The target was an EfeO-type cupredoxin-like domain-containing protein from Mucilaginibacter. The site considered here lay mostly in loops and combined hydrophobic and polar side chains. The binder was a nanobody (VHH) of 125 residues.

Target sequence: MYSCSKSSNQQSAGTGTGGPTGGASVSIQNFAFVPDTIRIKAGQTVTWTNKDSAPHTATSLNGVFGSNNLATNQTFQFTFNTAGTFSYHCTVHPMMATAYVIVTN

Starting nanobody sequence: QVQLQESGGGLVQPGSSLRLSCAASGFTSRPYYDHWVRQAPGKGPEWVSIIDDSGKSTNYATSVKGRFSISRDNPSKTLYLQMNSLRPEDSAVYYCARTDPDTGDPSGLDGYDYRGQGTQVTVSS

Predicted structure:
Amino acid sequence: MYSCSKSSNQQSAGTGTGGPTGGASVSIQNFAFVPDTIRIKAGQTVTWTNKDSAPHTATSLNGVFGSNNLATNQTFQFTFNTAGTFSYHCTVHPMMATAYVIVTN
Amino acid sequence: QVQLQESGGGLVQPGSSLRLSCAASGFTSRPYYDHWVRQAPGKGPEWVSIIDDSGKSTNYATSVKGRFSISRDNPSKTLYLQMNSLRPEDSAVYYCARTDPDTGDPSGLDGYDYRGQGTQVTVSS
């Protein structure tokens, strides 16, 4: 039985063996968020994993969430409890395209 | 400490291919990320492509995706830009440039840690 990760605005470090149940995963690779748009239900958790050698962040434009620098294979998780569209970007590499989490009830 | 020199530009017809090279000289004890940036007359600089220090991670401006390919050869300290299906709007001076992986991408030519003097690409009918 996998436990759900608690919602956090803080970075999770380490190489995980699996993602949280009932959520979504985003890879950061080739200086891009993949997929660049995800759709989830309120209460679900998104896990970002950096697959690049470069450090990256997942940082919302409106301040709702943000990771520290993620080294290769480091992860960041955030639980979205409020419906809305949340745009975010990497603050280390501003040329990366903006990505989105779309949360519905 | 690092010097960069672009080469391979020229005058070509639309639809042609060119391969740009950027030779690096000088000592570096740490990795840099390499970029191609271009500037057309009367326009601001436009970022074209990035490659990480290993050569595995790359990205491109939307205007060149699918036509341009960035690569590097670390033993020879050489960066390449393969440009296929060239269009008149690709005409510009092309610069190779470097950033520290931790500092992010600059918004202008002067924000790169190093850049070369540029090579002219002209695509005309």
């Amino acid at each position: 039985m996998y436990s759900c990760s608690k919602s956090s605005n803080q970075q999770s470090a380490g190489t995980g063996t699996g993602g949280p149940t009932g959520g979504a995963s985003v890879s950061i690779q080739n200086f891009a968020f993949v997929p660049d748009t995800i759709r989830i239900k309120a209460g679900q958790t998104v896990t970002w994993t950096n697959k690049d050698s470069a450090p990256h962040t997942a940082t919302s434009l409106n301040g709702v969430f943000g990771s520290n620098n993620l080294a290769t294979n480091q992860t960041f998780q955030f639980t979205f409890n409020t419906a809305g569209t949340f745009s975010y970007h990497c603050t280390v590499h501003p040329m990366m395209a903006t990505a989105y989490v779309i949360v519905t009830n | 400490q690092v010097q960069l020199q672009e080469s391979g530009g020229g005058l070509v017809q639309p639809g042609s291919s060119l391969r740009l090279s950027c030779a690096a000289s000088g000592f570096t004890s740490r990795p840099y990320y390499d970029h191609w940036v271009r500037q057309a007359p009367g326009k601001g600089p436009e970022w074209v492509s990035i490659i990480d220090d290993s050569g595995k991670s790359t990205n491109y401006a939307t205007s060149v995706k699918g036509r341009f390919s960035i690569s590097r050869d670390n033993p020879s300290k050489t960066l390449y830009l393969q440009m296929n299906s060239l269009r008149p709007e690709d005409s510009a001076v092309y610069y190779c440039a470097r950033t520290d992986p931790d500092t992010g991408d600059p918004s202008g030519l002067d924000g790169y840690d190093y850049r070369g003097q540029g090579t002219q690409v002209t695509v005309s009918s």

Numbering ran sequentially along each chain, without an antibody scheme. The target's site comprised Ala32 in a strand and the loop residues Asn30, Phe31, Asp52, Ser53, Ala54, Pro55, Asn69, Val92, His93 and Met95.

All structures and substitution effects were computed predictions, not measurements. Each candidate was made from, and compared with, the best design so far, termed the reference. The first reference was the starting nanobody, which could not be placed confidently on the target.

## Candidate 1: position 58

Aspartate was introduced in place of Thr58, a binder CDR2 residue with no assignable contacts. Relative to the reference, the candidate was predicted to bind worse. Its placement remained uncertain, so the cost of the added negative charge had no structural explanation.

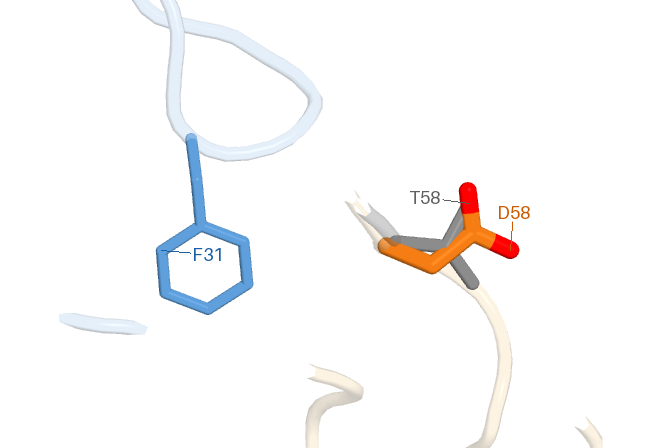
Aspartate in place of binder Thr58 is shown with target Phe31, with the old side chain gray, the new one orange and the target's residues blue. Dashes in these pictures mark polar contacts in a single prediction; only those that persist from model to model count as bonds in the text.

## Candidate 2: position 50

This candidate carried tryptophan in place of Ile50 in CDR2, whose partners were also undefined. With this substitution, the binder was expected to grip the target more loosely than the reference did. No reliable contacts emerged for the much larger side chain.

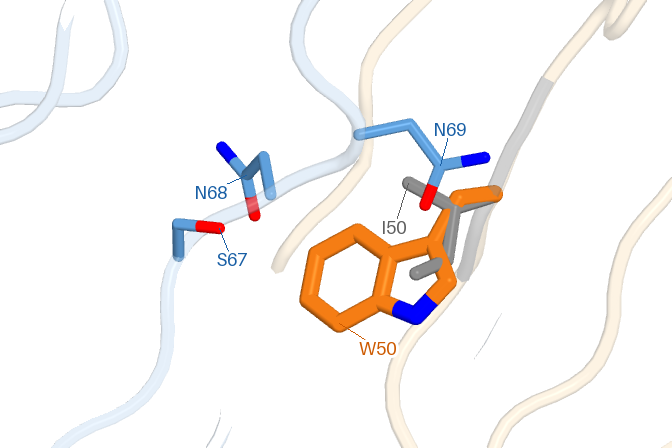
Tryptophan in place of binder Ile50 is shown with target Ser67, Asn68 and Asn69, the old binder overlaid on the new pose.

## Candidate 3: position 57

Threonine in place of Ser57 added a methyl group at a CDR2 position with no established contacts. The variant was predicted to lose affinity. Its binding mode was unresolved, leaving the effect of this conservative substitution unexplained.

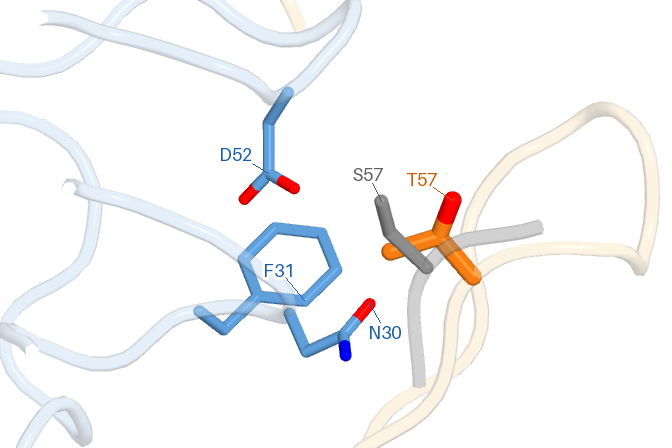
Threonine in place of binder Ser57 is shown with target Asn30, Phe31 and Asp52.

## Candidate 4: position 57

Tyrosine in place of Ser57 put an aromatic ring at the same binder position. Modelled binding was weaker than for the reference, again without a dependable pose. Both replacements were larger than serine, which suggested a preference for a small residue, although no contacts confirmed it.

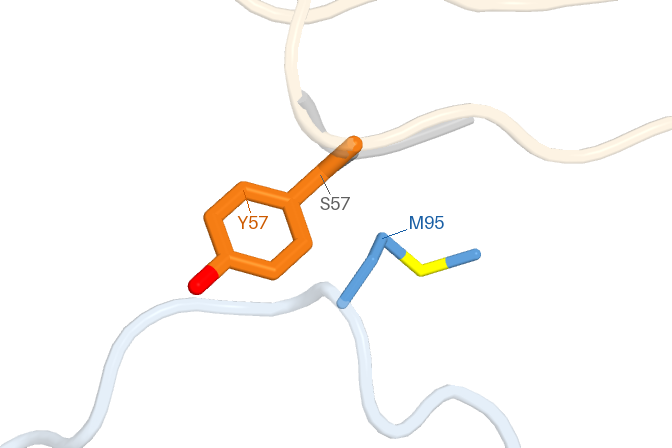
Tyrosine in place of binder Ser57 is shown with target Met95, the old binder overlaid on the new pose.

## Candidate 5: position 102

Asparagine in place of Asp102 removed a negative charge from a CDR3 residue whose partners were unknown. The binder was expected to hold the target about as tightly as the reference did. Its orientation stayed uncertain, and the substitution was not retained.

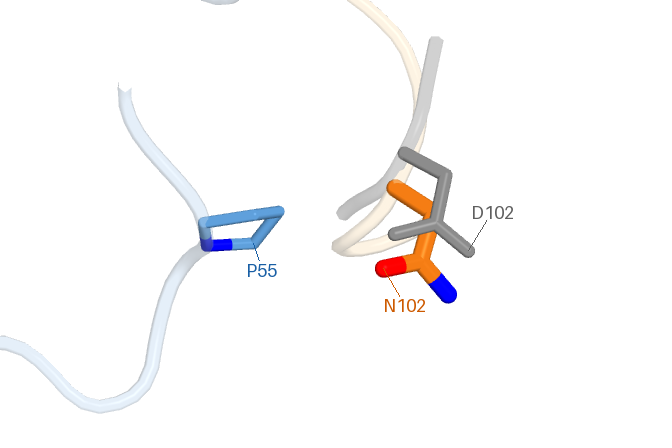
Asparagine in place of binder Asp102 is shown with target Pro55.

## Candidate 6: position 59

Tryptophan was introduced in place of Asn59, a CDR2 residue with no defined contacts. The variant lost predicted affinity. Exchanging the small polar amide for a broad ring system produced no interface reliable enough to interpret.

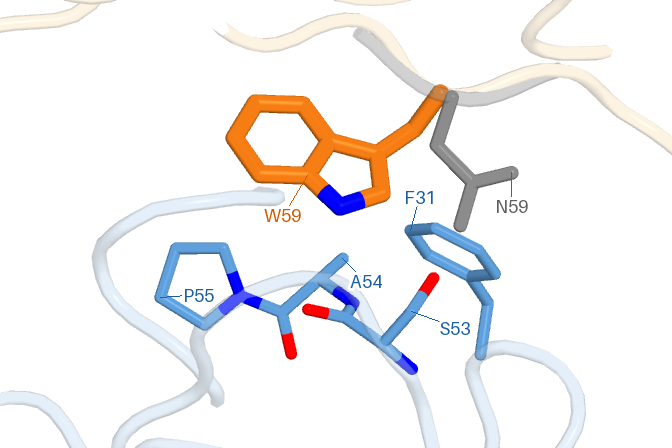
Tryptophan in place of binder Asn59 is shown with target Phe31, Ser53, Ala54 and Pro55, the old binder overlaid on the new pose.

## Candidate 7: position 59

Tyrosine in place of Asn59 supplied a different aromatic group at that binder position. Relative to the reference, the candidate was predicted to bind worse, and its placement was unsettled. The two results suggested that either bulk or loss of the amide was unfavorable here.

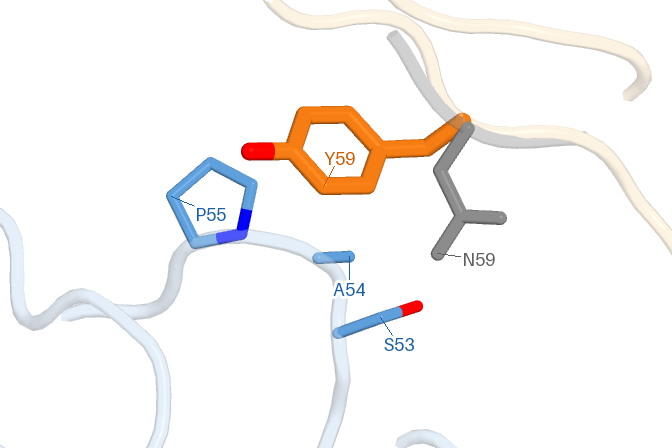
Tyrosine in place of binder Asn59 is shown with target Ser53, Ala54 and Pro55, the old binder overlaid on the new pose.

## Candidate 8: position 53

This candidate had serine in place of Asp53, an acidic CDR2 residue without assigned partners. Once the substitution was made, the modelled grip was looser than that of the reference. No trustworthy pose was available to show why.

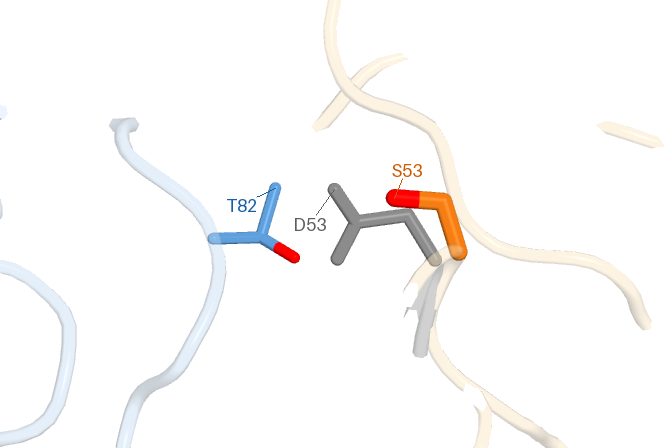
Serine in place of binder Asp53 is shown with target Thr82, the old binder overlaid on the new pose.

## Candidate 9: position 53

Threonine in place of Asp53 gave the same binder position a branched, hydroxyl-bearing side chain. The variant was predicted to lose affinity, and its contacts could not be determined. Both replacements removed a carboxylate, so that group may have been useful.

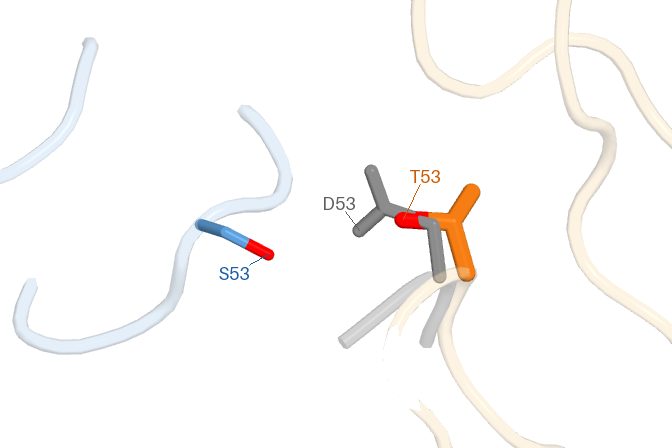
Threonine in place of binder Asp53 is shown with target Ser53.

## Candidate 10: position 52

Tyrosine was introduced in place of the binder's Asp52, a CDR2 residue whose contacts were unresolved. Computed binding was worse than for the reference, which remained the starting nanobody. The uncertain pose gave no indication of whether lost charge or added bulk was responsible.

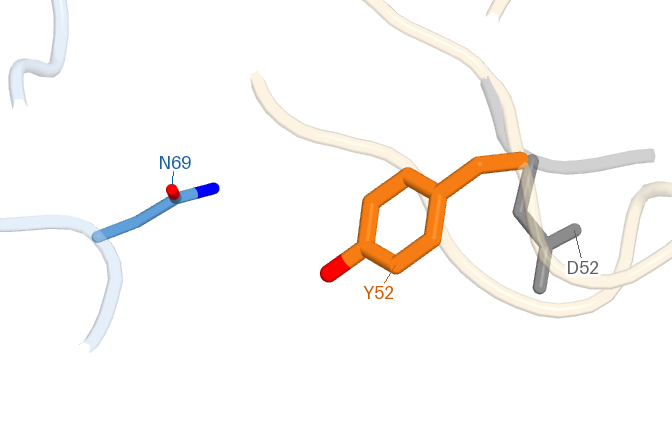
Tyrosine in place of binder Asp52 is shown with target Asn69, the old binder overlaid on the new pose.

## Candidate 11: position 33

This candidate carried aspartate in place of Tyr33, a CDR1 residue with no assignable contacts. With this substitution, the binder was expected to grip the target far more tightly than the reference did, and the candidate became the new reference.

The nanobody now adopted a defined pose, in which its Asp33 formed a hydrogen bond to target His93. A carboxylate readily accepts a hydrogen bond from a histidine ring, so this pairing plausibly helped to fix the orientation. Removing the bulky tyrosine may also have let neighboring binder residues approach the target. The two effects could not be separated.

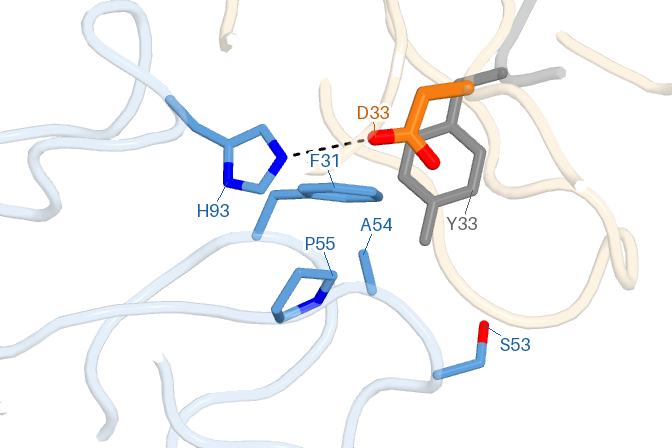
Aspartate in place of binder Tyr33 is shown with target Phe31, Ser53, Ala54, Pro55 and His93.

## Candidate 12: position 52

Valine was introduced in place of the binder's Asp52, which in the new reference lay against target Phe31 and formed a hydrogen bond to target Ser53. The variant was predicted to lose a great deal of affinity, and the defined pose disappeared.

Valine has no side-chain group able to make that bond. Together with the earlier tyrosine result, this suggested that the position needed a short polar residue and that hydrophobic surface alone was insufficient.

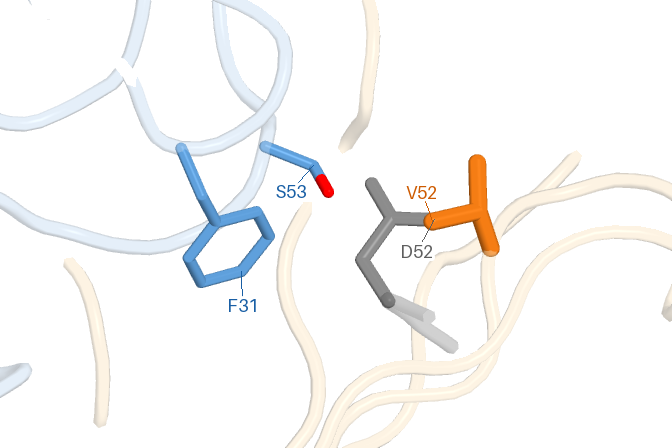
Valine in place of binder Asp52 is shown with target Phe31 and Ser53.

## Candidate 13: position 50

This candidate had threonine in place of binder Ile50, which rested against target Phe31 and Met95. Relative to the reference, it was predicted to bind far worse and could no longer be placed reliably. Threonine is branched like isoleucine but smaller and more polar, so it probably covered these hydrophobic side chains poorly.

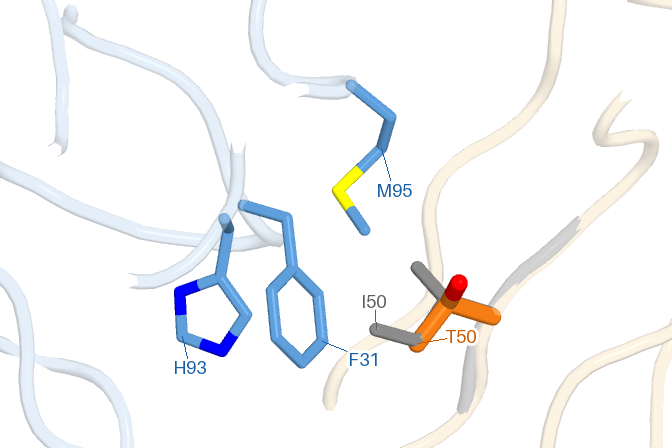
Threonine in place of binder Ile50 is shown with target Phe31, His93 and Met95, the variant overlaid on the earlier design's pose.

## Candidate 14: position 103

Serine was introduced in place of Thr103, a CDR3 residue that made no persistent contact with the target. The modelled grip was about as tight as that of the reference, which was kept. Serine made no lasting contact either, consistent with the lost methyl group contributing little to the interface.

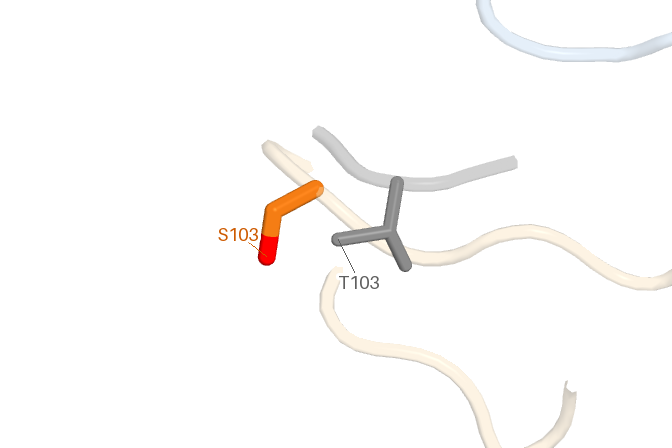
Serine in place of binder Thr103 is shown, with no target residue close enough to be drawn.

## Candidate 15: position 50

Tyrosine in place of Ile50 enlarged the binder side chain that met target Phe31 and Met95. Predicted affinity fell sharply, and the pose became uncertain.

Tryptophan, threonine and tyrosine had now all been unfavorable here, although tryptophan was tested in the starting nanobody. The likeliest reading was that both size and hydrophobicity mattered, with the aromatic rings too bulky and threonine too small or too polar.

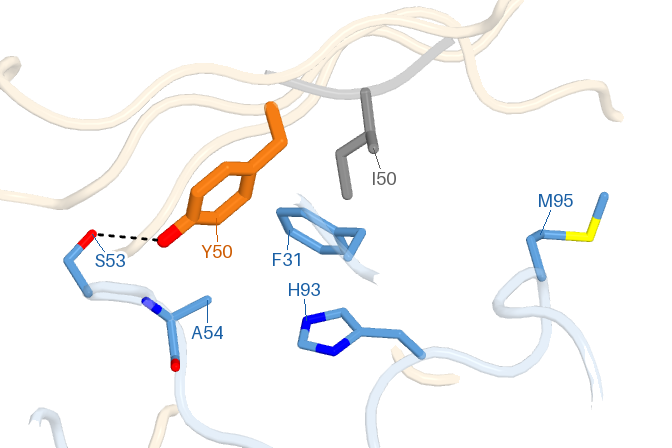
Tyrosine in place of binder Ile50 is shown with target Phe31, Ser53, Ala54, His93 and Met95.

## Candidate 16: position 102

Asparagine in place of Asp102 was tested again, now in the binder carrying Asp33. In this reference, Asp102 only grazed target Pro55, Asn69 and Val92. The candidate was predicted to bind better than the reference and replaced it.

Binder Asn102 formed a backbone hydrogen bond with target Asn69. A neutral amide may have been easier than a charge to accommodate near proline and valine, allowing the loop to settle. The same substitution had made little difference in candidate 5, which suggested that its benefit depended on the pose that came with Asp33.

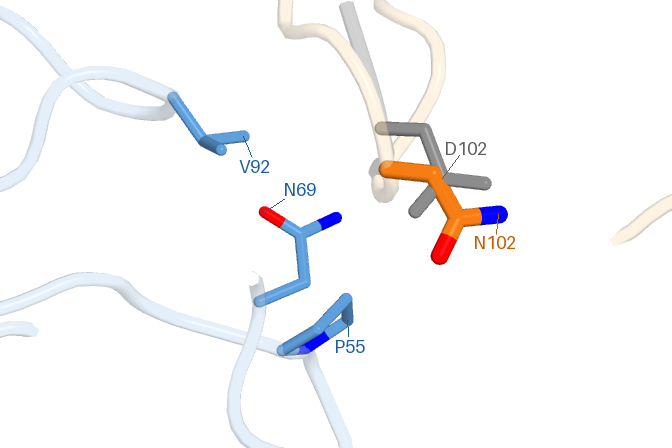
Asparagine in place of binder Asp102 is shown with target Pro55, Asn69 and Val92.

## Candidate 17: position 56

This candidate carried tyrosine in place of Lys56, a CDR2 residue in only marginal contact with target Asn30. With this substitution, the binder was expected to hold the target far more loosely than the reference did, so lysine was kept. Tyrosine brushed the same target residue just as lightly, and the contacts did not explain the large loss.

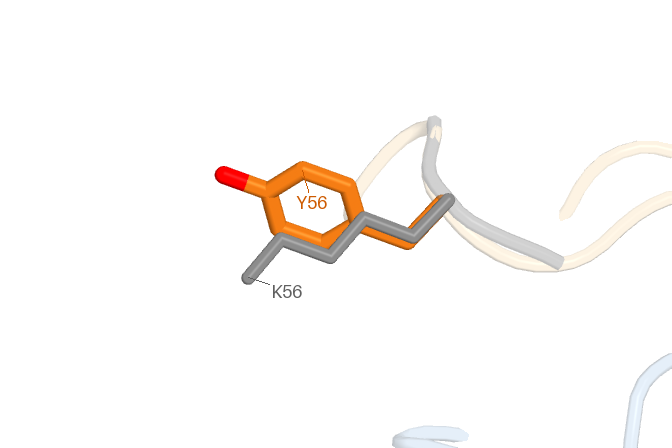
Tyrosine in place of binder Lys56 is shown, with no target residue near enough to be drawn.

## Final design and target preferences

The best design was candidate 16, with aspartate in place of Tyr33 and asparagine in place of Asp102. It was predicted to bind far better than the starting nanobody, and its interface was modelled with moderate confidence.

Final nanobody sequence: QVQLQESGGGLVQPGSSLRLSCAASGFTSRPYDDHWVRQAPGKGPEWVSIIDDSGKSTNYATSVKGRFSISRDNPSKTLYLQMNSLRPEDSAVYYCARTDPNTGDPSGLDGYDYRGQGTQVTVSS

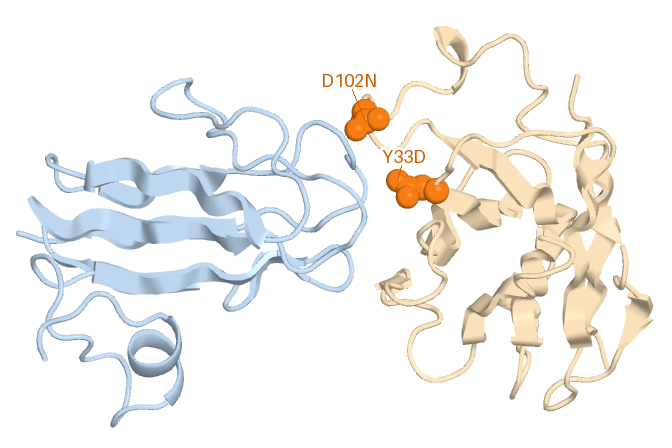
The whole final complex is shown with the target pale blue, the binder pale orange and the side chains that differ from the start as orange spheres.

The modelled interface centered on target Phe31, which was contacted by binder Asp33, Ile50, Asp52, Ser57 and Asn59. Binder Ile50 and framework Trp47 also lay against target Met95. Hydrogen bonds joined binder Asp33 to target His93, binder Ser57 to target Asp52, and binder Asn59 to the backbone of target Phe31. Binder Thr58 and Asn102 made backbone hydrogen bonds with target Asn30 and Asn69, respectively. The earlier bond from binder Asp52 to target Ser53 was not among the final contacts, leaving its importance uncertain.

Overall, the predictions favored compact side chains around target Phe31, supported by hydrogen bonds. On the binder, this meant aspartate at 33 and 52, a medium-sized aliphatic residue such as isoleucine at 50 and, once Asp33 was present, a neutral amide at 102. Position 103 accepted either serine or threonine. The predictions also favored keeping binder Lys56, Asp53, Ser57, Thr58 and Asn59, although the last four were varied only before a pose was defined. They disfavored a small polar residue at 50, valine at 52, and every aromatic replacement tried in CDR2, at positions 50, 52, 56, 57 and 59.